# Designing a minibinder for a teleost Bcl-2 family protein

The target is a Bcl-2 homology region 1-3 domain-containing protein from Teleostei.

Target sequence: MAPTDLQNQTNNIVLCLFDDQAGCIETDGIGDEDGFDPVKIASKLREIGDDYDEKRIQPLIKCLEQAASDQMVSAFSSSVESLCQSWVVQRSEVASEKDLLKASVAVALYVKKNCPDMVGTVQDAMAAFLNTRLANWVASQGGWDNAISC

Starting binder sequence: MDFLEFLFIILKALVEEVENEEVKEKLKEFIQKIKEKIEEGESSGESLEELKEEMKEIIEILREHGDDPEFVEFFESIIDIIISILEKKS

This is the structural model for those sequences.
Amino acid sequence: MAPTDLQNQTNNIVLCLFDDQAGCIETDGIGDEDGFDPVKIASKLREIGDDYDEKRIQPLIKCLEQAASDQMVSAFSSSVESLCQSWVVQRSEVASEKDLLKASVAVALYVKKNCPDMVGTVQDAMAAFLNTRLANWVASQGGWDNAISC
Amino acid sequence: MDFLEFLFIILKALVEEVENEEVKEKLKEFIQKIKEKIEEGESSGESLEELKEEMKEIIEILREHGDDPEFVEFFESIIDIIISILEKKS
Repeated sequence: MAPTDLQNQTNNIVLCLFDDQAGCIETDGIGDEDGFDPVKIASKLREIGDDYDEKRIQPLIKCLEQAASDQMVSAFSSSVESLCQSWVVQRSEVASEKDLLKASVAVALYVKKNCPDMVGTVQDAMAAFLNTRLANWVASQGGWDNAISC
Repeated sequence: MDFLEFLFIILKALVEEVENEEVKEKLKEFIQKIKEKIEEGESSGESLEELKEEMKEIIEILREHGDDPEFVEFFESIIDIIISILEKKS
């Protein structure tokens, strides 16, 4: 799997995660023939992240609102790490990549619902986070379909 | 932005949500102690153990004042993460 192909898949999944109109966006290169369905994957990610932890996410969002646009990737990444670690530290567990993925989706969906002015910058930051922090893990699982099935 | 710096921004935001002013001031003093340990650039095992014991006392005070249990758990989690980072740097 070429890294640029995975990056394109991830970018399309993030686009579908933030776009409520499923099916109105054509996939790049009419790609459904290869079995890649970003709308389906985004829907499964929403299931993973649909249990909002509002008490933990709200303070993170206040911190994100203070971040400059050129620092949003770093701030988003730190928010996701903080949320993920806070879920597992009380149980004396080590955070997994699945936990990081869940945390990233939880923050993203909260922004989509409650903070429309930040959607564009957070969408870009999430794509960057997934393409750097989680890309090797997704590839090691055999792609997005396999990564979200675990 | 440095992850440790972000964690302190989170802690400061959480402290402002505390309604009891006496507890809030104790929390500010504790956070300042941690910040000073980081700025010194050197943490001994004895110093970190003292911070851990003080953290336990602060968390018990938060629980006794009837603050939201989820708020207290998150506060504790962020402090635990900070201390874990300090342990790795020492």

All structures and binding changes here are computed predictions, not experimental observations.

## 1. Glu70, Phe74 and Ile81

The starting binder is the first template. What follows from mutating Glu70 to Arg, Phe74 to Met and Ile81 to Leu in its helix 4?

Prediction: The variant ranks far lower, with no reliable bound structure. In the template, these residues respectively graze target Lys55, lie against Arg56, Pro59 and Ser86, and touch Gln85. Losing the ring or putting positive charge near Lys55 could be responsible.

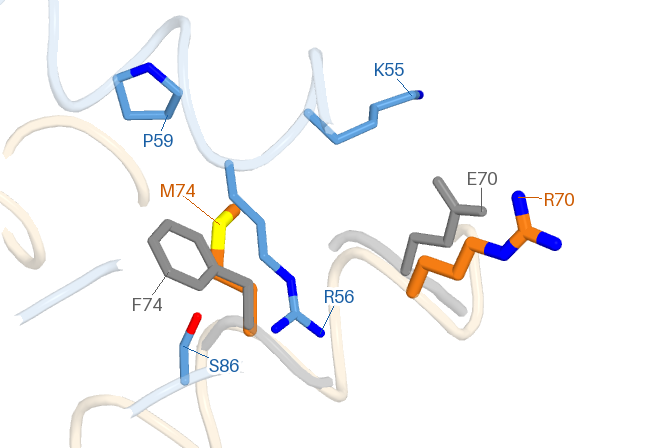
Phe74 to Met and Glu70 to Arg, overlaid on the template's pose near target Lys55, Arg56, Pro59 and Ser86, with old side chains gray, new ones orange and target residues blue. Throughout, dashed lines are the polar contacts of just the one model drawn; the text goes by what most predictions agree on, which may be fewer bonds.

## 2. Ala13

What does mutating Ala13 to Val in helix 1 do?

Prediction: Computed binding goes up, and this variant becomes the template. Alanine makes no lasting contact, whereas valine reaches target Pro59, Lys62 and Cys63. Its two extra methyl groups probably fill a gap.

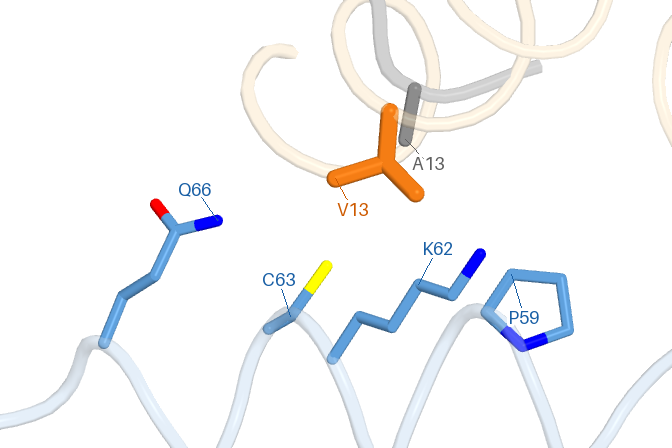
Ala13 to Val, with target Pro59, Lys62, Cys63 and Gln66.

## 3. Ser77

How does Ser77 to Asp in helix 4 fare?

Prediction: The variant is expected to be a stronger binder and is carried forward. Serine touches only target Ser86. Aspartate keeps that contact, adds Val89, forms a salt bridge with Arg56 and hydrogen-bonds to Gln90. A carboxylate seems well matched to these two hydrogen-bond donors.

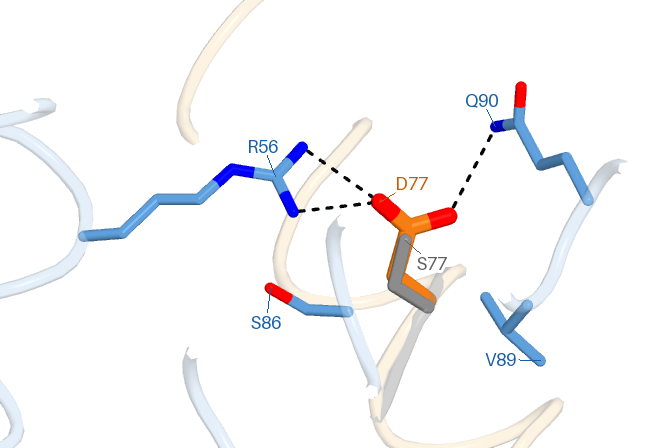
Ser77 to Asp, with target Arg56, Ser86, Val89 and Gln90.

## 4. Ile9, Glu17 and Asp80

What comes of Ile9 to Val, Glu17 to Asp and Asp80 to Glu?

Prediction: The variant ranks lower. Val9 still meets target Cys63, and Asp17 still pairs with Lys62. However, position 80 loses target Val89, and binder Ile81 loses Ser86 and Val89. Looser helix 4 packing may outweigh binder Phe3's new contact with Gln85.

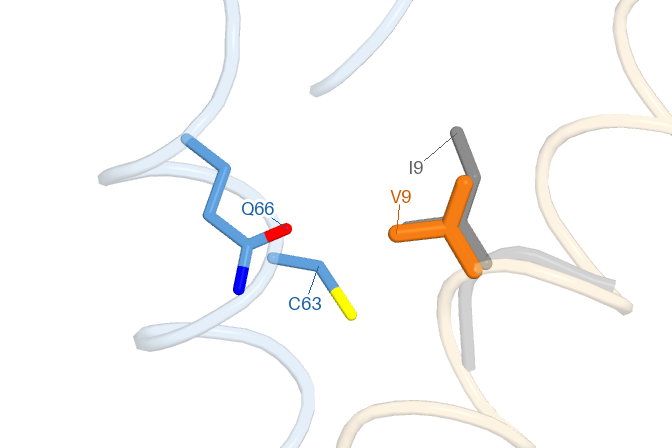
Ile9 to Val, with target Cys63 and Gln66.

## 5. Phe3, Phe6 and Asp77

What if Phe3 to Leu, Phe6 to Ile and Asp77 to Gly are combined?

Prediction: Computed binding drops sharply, and no dependable pose emerges. The template's two rings cover target Cys63, Ala75, Ser78, Ser79, Glu81 and Ser82. Glycine also removes the salt bridge to target Arg56 and tends to destabilize helices, so several causes are plausible.

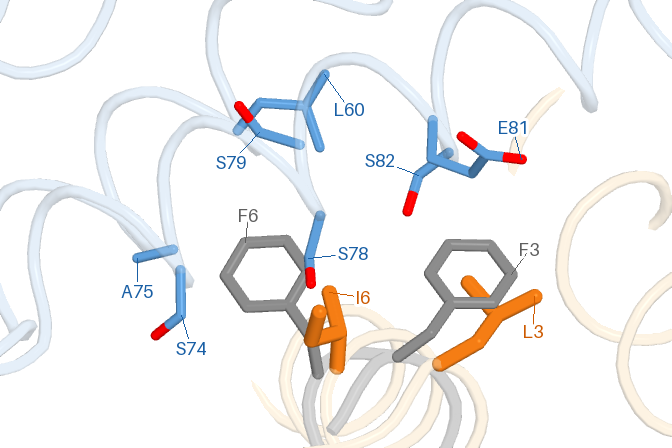
Phe6 to Ile and Phe3 to Leu, overlaid on the template's pose near target Ala75, Ser78, Ser79 and Glu81.

## 6. Phe6, Val13 and Glu17

How does helix 1 respond to Phe6 to Met, Val13 to Ala and Glu17 to Lys?

Prediction: The variant is expected to be a much weaker binder, and its placement is uncertain. Two side chains that touched target Cys63 shrink, while Lys17 brings like charge to its predecessor's salt-bridge partner, Lys62. Their effects cannot be separated here.

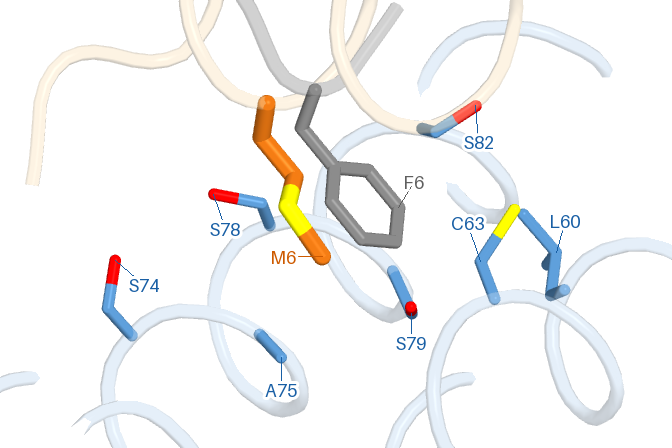
Phe6 to Met, with target Leu60, Cys63, Ala75, Ser78 and Ser79.

## 7. Asp77

What is the effect of Asp77 to Thr alone?

Prediction: It ranks far lower, without a trustworthy pose. Threonine cannot form the salt bridge to target Arg56. Yet neutral serine supported a modelled complex earlier, so threonine's branching close to the backbone may also suit this helical site poorly.

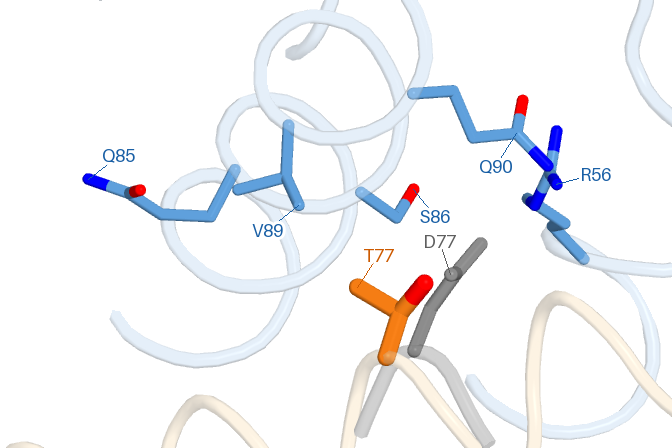
Asp77 to Thr, with target Arg56, Ser86, Val89 and Gln90.

## 8. Asp2, Asp77 and Ile81

What happens with Asp2 to Asn, Asp77 to Tyr and Ile81 to Asn?

Prediction: Computed binding falls steeply, leaving the complex ill-defined. Asp2, in the opening loop, had no persistent contact. Likelier causes are the bulky tyrosine replacing target Arg56's acidic partner, and the polar asparagine replacing nonpolar packing against Gln85, Ser86 and Val89.

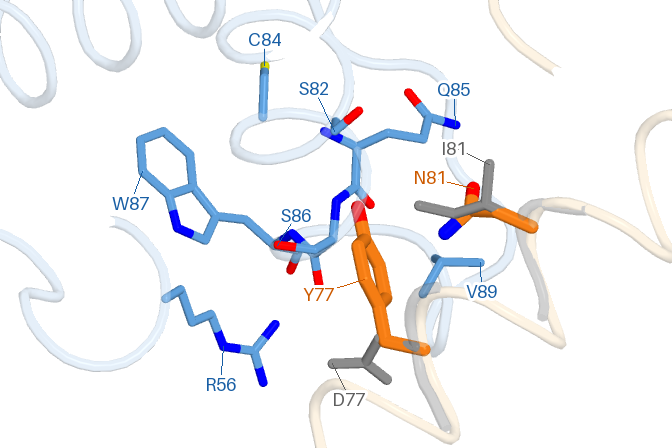
Asp77 to Tyr and Ile81 to Asn, overlaid on the template's pose near target Arg56, Gln85, Ser86 and Val89.

## 9. Leu14

How does Leu14 to Pro affect the binder?

Prediction: It is predicted to bind far more weakly, with no convincing docked arrangement. Leucine rests against target Pro59. Proline lacks the backbone NH needed for helical hydrogen bonding, so it probably distorts helix 1 as well.

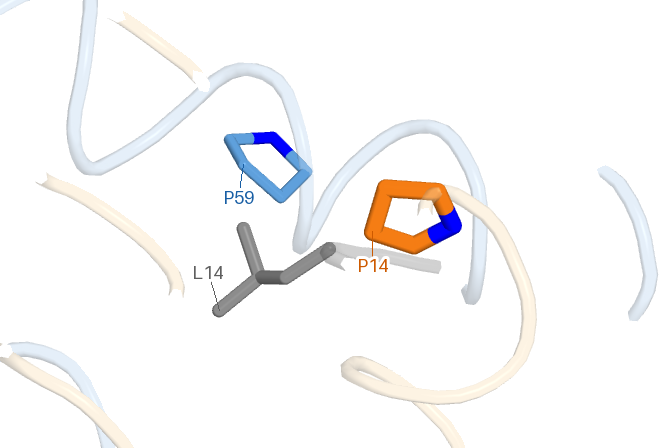
Leu14 to Pro, with target Pro59.

## 10. Phe6

What does Phe6 to Thr do by itself?

Prediction: The variant ranks lower. The ring spans target Cys63, Ala75, Ser78 and Ser79, while threonine reaches only Ser78. Binder Val13 also loses Cys63. Binder Met1 gains contacts with Ala75 and Ser78, apparently too little to replace the ring's broad surface.

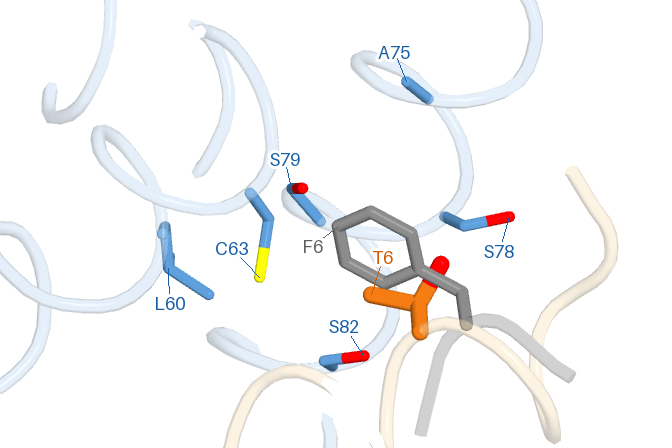
Phe6 to Thr, with target Cys63, Ala75, Ser78 and Ser79.

## 11. Asp2, Asp80 and Ser84

What results from Asp2 to Ala, Asp80 to Ile and Ser84 to Arg?

Prediction: The variant is predicted to bind more tightly and becomes the template. Ala2 stays out of contact. In helix 4, Ile80 keeps target Val89 and adds Gln90, and Arg84 reaches Val89, which serine did not. Binder Phe3 also gains Gln85. Better burial of Val89 may help, though no mutation is isolated.

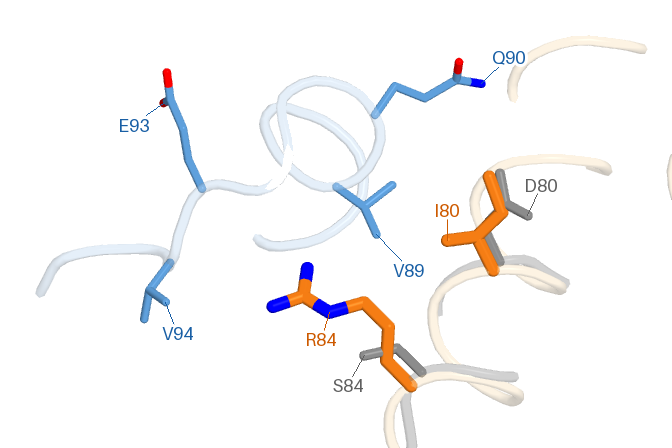
Asp80 to Ile and Ser84 to Arg, with target Val89, Gln90, Glu93 and Val94.

## 12. Phe6, Ile9 and Arg84

Where do Phe6 to Leu, Ile9 to Tyr and Arg84 to Tyr lead?

Prediction: The variant ranks far lower and cannot be placed with confidence. Leucine may underfill the ring's site, while Tyr9 may crowd target Cys63, which isoleucine touched. The effect of replacing Arg84 beside target Val89 is unresolved.

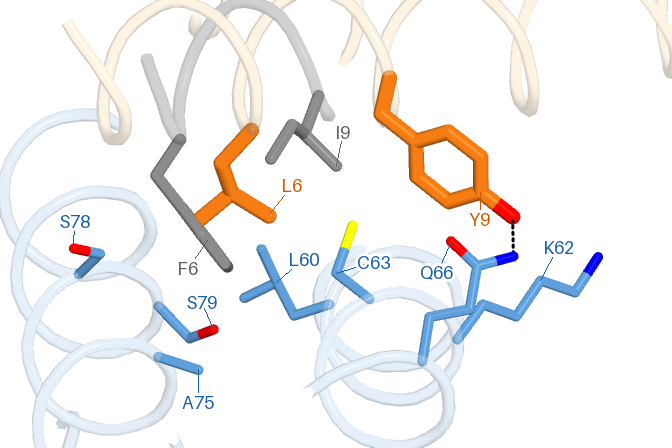
Phe6 to Leu and Ile9 to Tyr, with target Leu60, Lys62, Cys63 and Ser78.

## 13. Phe6, Val13 and Ile81

What about Phe6 to Thr with Val13 to Asp and Ile81 to Glu?

Prediction: Computed binding goes down greatly, and the pose is unreliable. Thr6 alone cost less, which implicates the added acids. They replace nonpolar side chains against target Pro59 and Cys63 (position 13) and Val89 (position 81), where burying charge is probably costly.

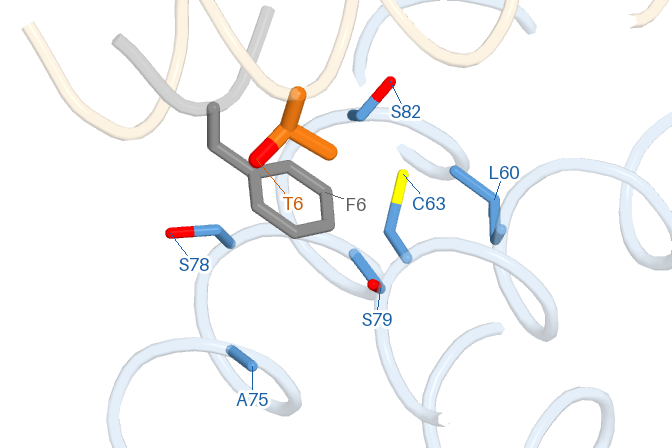
Phe6 to Thr, with target Leu60, Cys63, Ala75 and Ser78.

## 14. Phe3, Phe6 and Glu76

How do Phe3 to Arg, Phe6 to Ser and Glu76 to Gln fare together?

Prediction: This variant is expected to be a weaker binder. Arg3 only brushes target Gln85, and Ser6 trades broad packing for a hydrogen bond to Ser78. Position 76 in helix 4 loses its hydrogen bond to target Gln90, as does binder Met1 to Ser74. The lost packing plausibly contributes.

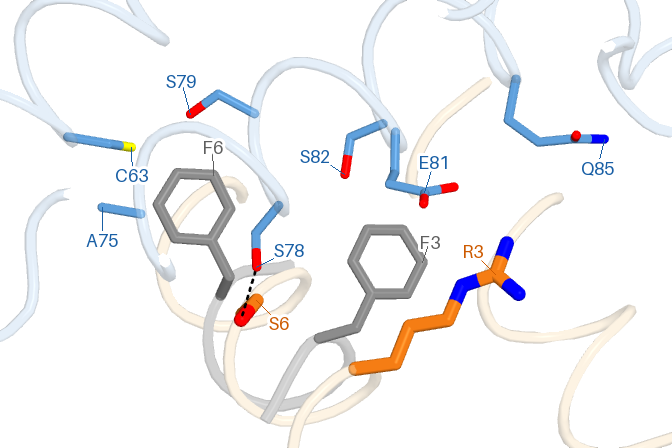
Phe3 to Arg and Phe6 to Ser, with target Cys63, Ser78, Glu81 and Gln85.

## 15. Val13, Leu14 and Glu76

What follows from Val13 to Ala, Leu14 to Ala and Glu76 to Ala?

Prediction: The variant ranks far lower. Ala13 only skims target Pro59, Lys62 and Cys63, Ala14 leaves Pro59, and Ala76 cannot hydrogen-bond to Gln90. Binder Phe74 also loses Leu60. Stripping the cover from Pro59 is a likely contributor.

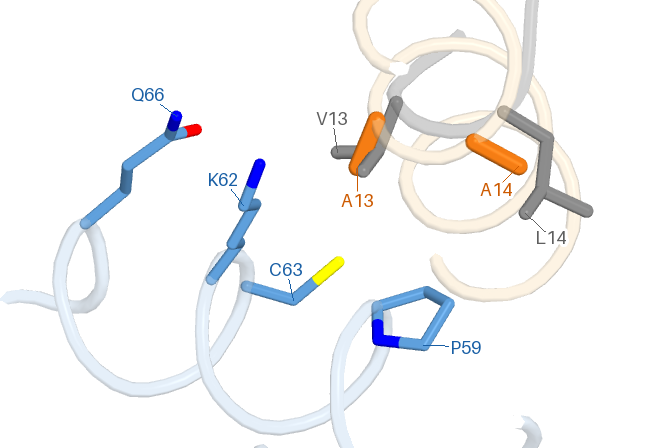
Val13 to Ala and Leu14 to Ala, with target Pro59, Lys62, Cys63 and Gln66.

## 16. Arg84

What does Arg84 to Trp do?

Prediction: Computed binding is essentially unchanged, and the template stays. Tryptophan exchanges target Val89 for Gln85 and Val94, while binder Phe3 loses Gln85. The trade appears even, suggesting that position 84 does not require positive charge.

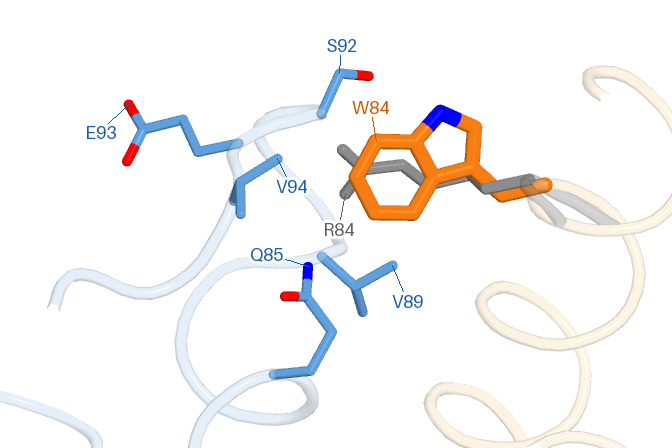
Arg84 to Trp, with target Gln85, Val89 and Val94.

## 17. Phe3, Ile10 and Leu14

What comes of Phe3 to Leu, Ile10 to Leu and Leu14 to Met?

Prediction: The variant ranks higher and takes over as template. Leu3 keeps target Ser78 and Glu81 but releases Ser82 and Gln85. Leu10 adds Pro59 to Leu60 and Cys63, and Met14 retains Pro59. Binder Phe6 gains Leu60 as Phe74 loses it, and Met1 adds a backbone hydrogen bond to Ser78. Together, the mutations may seat helix 1 more snugly.

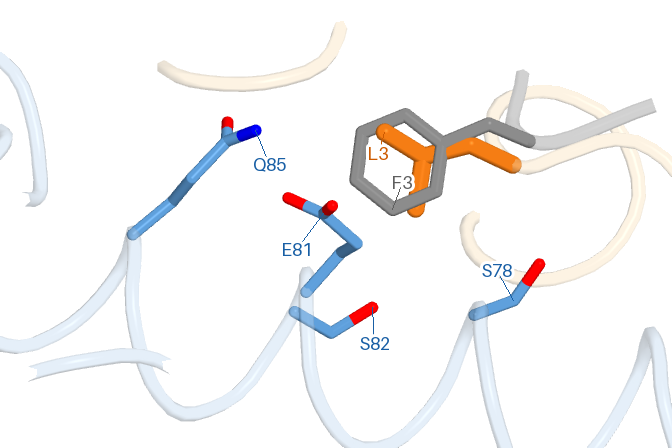
Phe3 to Leu, with target Ser78, Glu81, Ser82 and Gln85.

## 18. Glu17, Glu70 and Ile80

What happens with Glu17 to Val, Glu70 to Met and Ile80 to Val?

Prediction: The variant is predicted to bind much more weakly. Salt bridges from position 17 to target Lys62 and from position 70 to Lys55 both vanish, and binder Phe74 loses Pro59. Val80 still touches Val89, so the missing charges are the likelier cause.

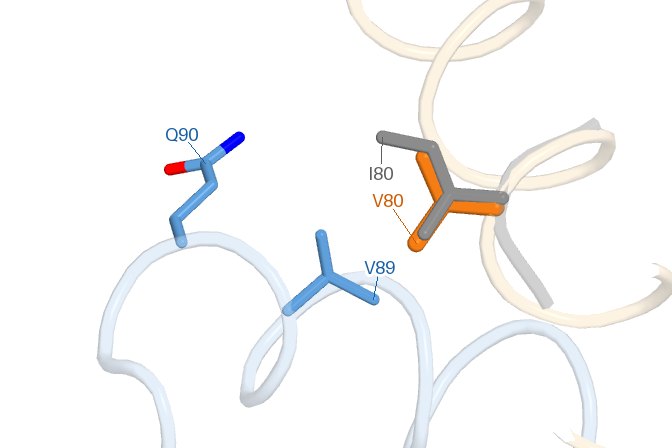
Ile80 to Val, with target Val89 and Gln90.

## 19. Glu17

How does Glu17 to Ile fare alone?

Prediction: It ranks far lower, with no credible bound pose. Isoleucine cannot pair with target Lys62. Of the residues tried here, only glutamate and aspartate form that bridge, suggesting that the site needs an acid.

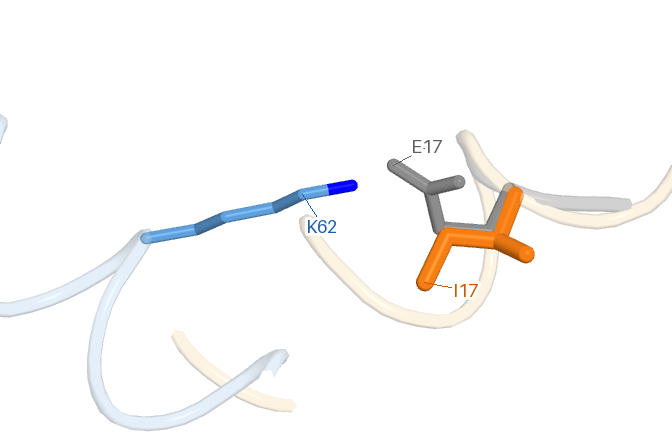
Glu17 to Ile, overlaid on the template's pose near target Lys62.

## What the predictions favor

Variant 17 is best overall, ranking far above the start with a confidently modelled interface. It also carries the mutations of variants 2, 3 and 11.

Final binder sequence: MALLEFLFILLKVMVEEVENEEVKEKLKEFIQKIKEKIEEGESSGESLEELKEEMKEIIEILREHGDDPEFVEFFEDIIIIIIRILEKKS

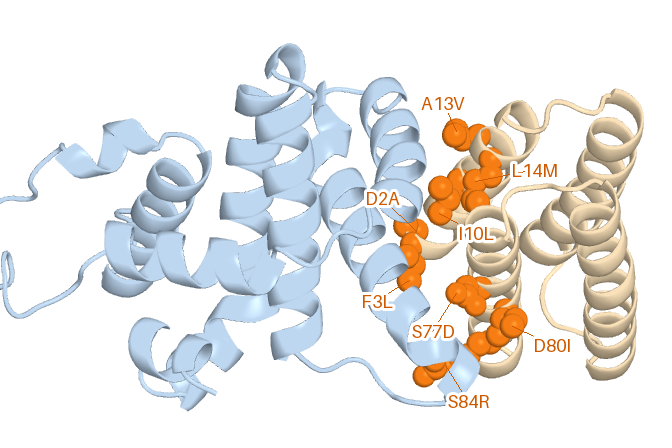
The final complex, with the target pale blue, the binder pale orange and side chains that differ from the start as orange spheres.

The predictions favor nonpolar cover for target Pro59, Leu60 and Cys63. Binder helix 1 supplies it through a ring at position 6, valine at 13 and medium-sized side chains at 9, 10 and 14. On helix 4, Phe74 adds to Pro59, while Ile80 and Ile81 cover target Val89, though these three are never tested singly. Position 3 accepts phenylalanine or leucine, and position 84 arginine or tryptophan.

The target's basic residues call for acids. Binder Glu17 pairs with Lys62, and Asp77 with Arg56, both supported by single mutations. Binder Asp68 and Glu70 also meet Lys55, and Glu73 meets Arg56.

The predictions argue against removing those charges, shrinking positions 6 or 13, putting polar groups into the nonpolar packing, and placing proline within helix 1.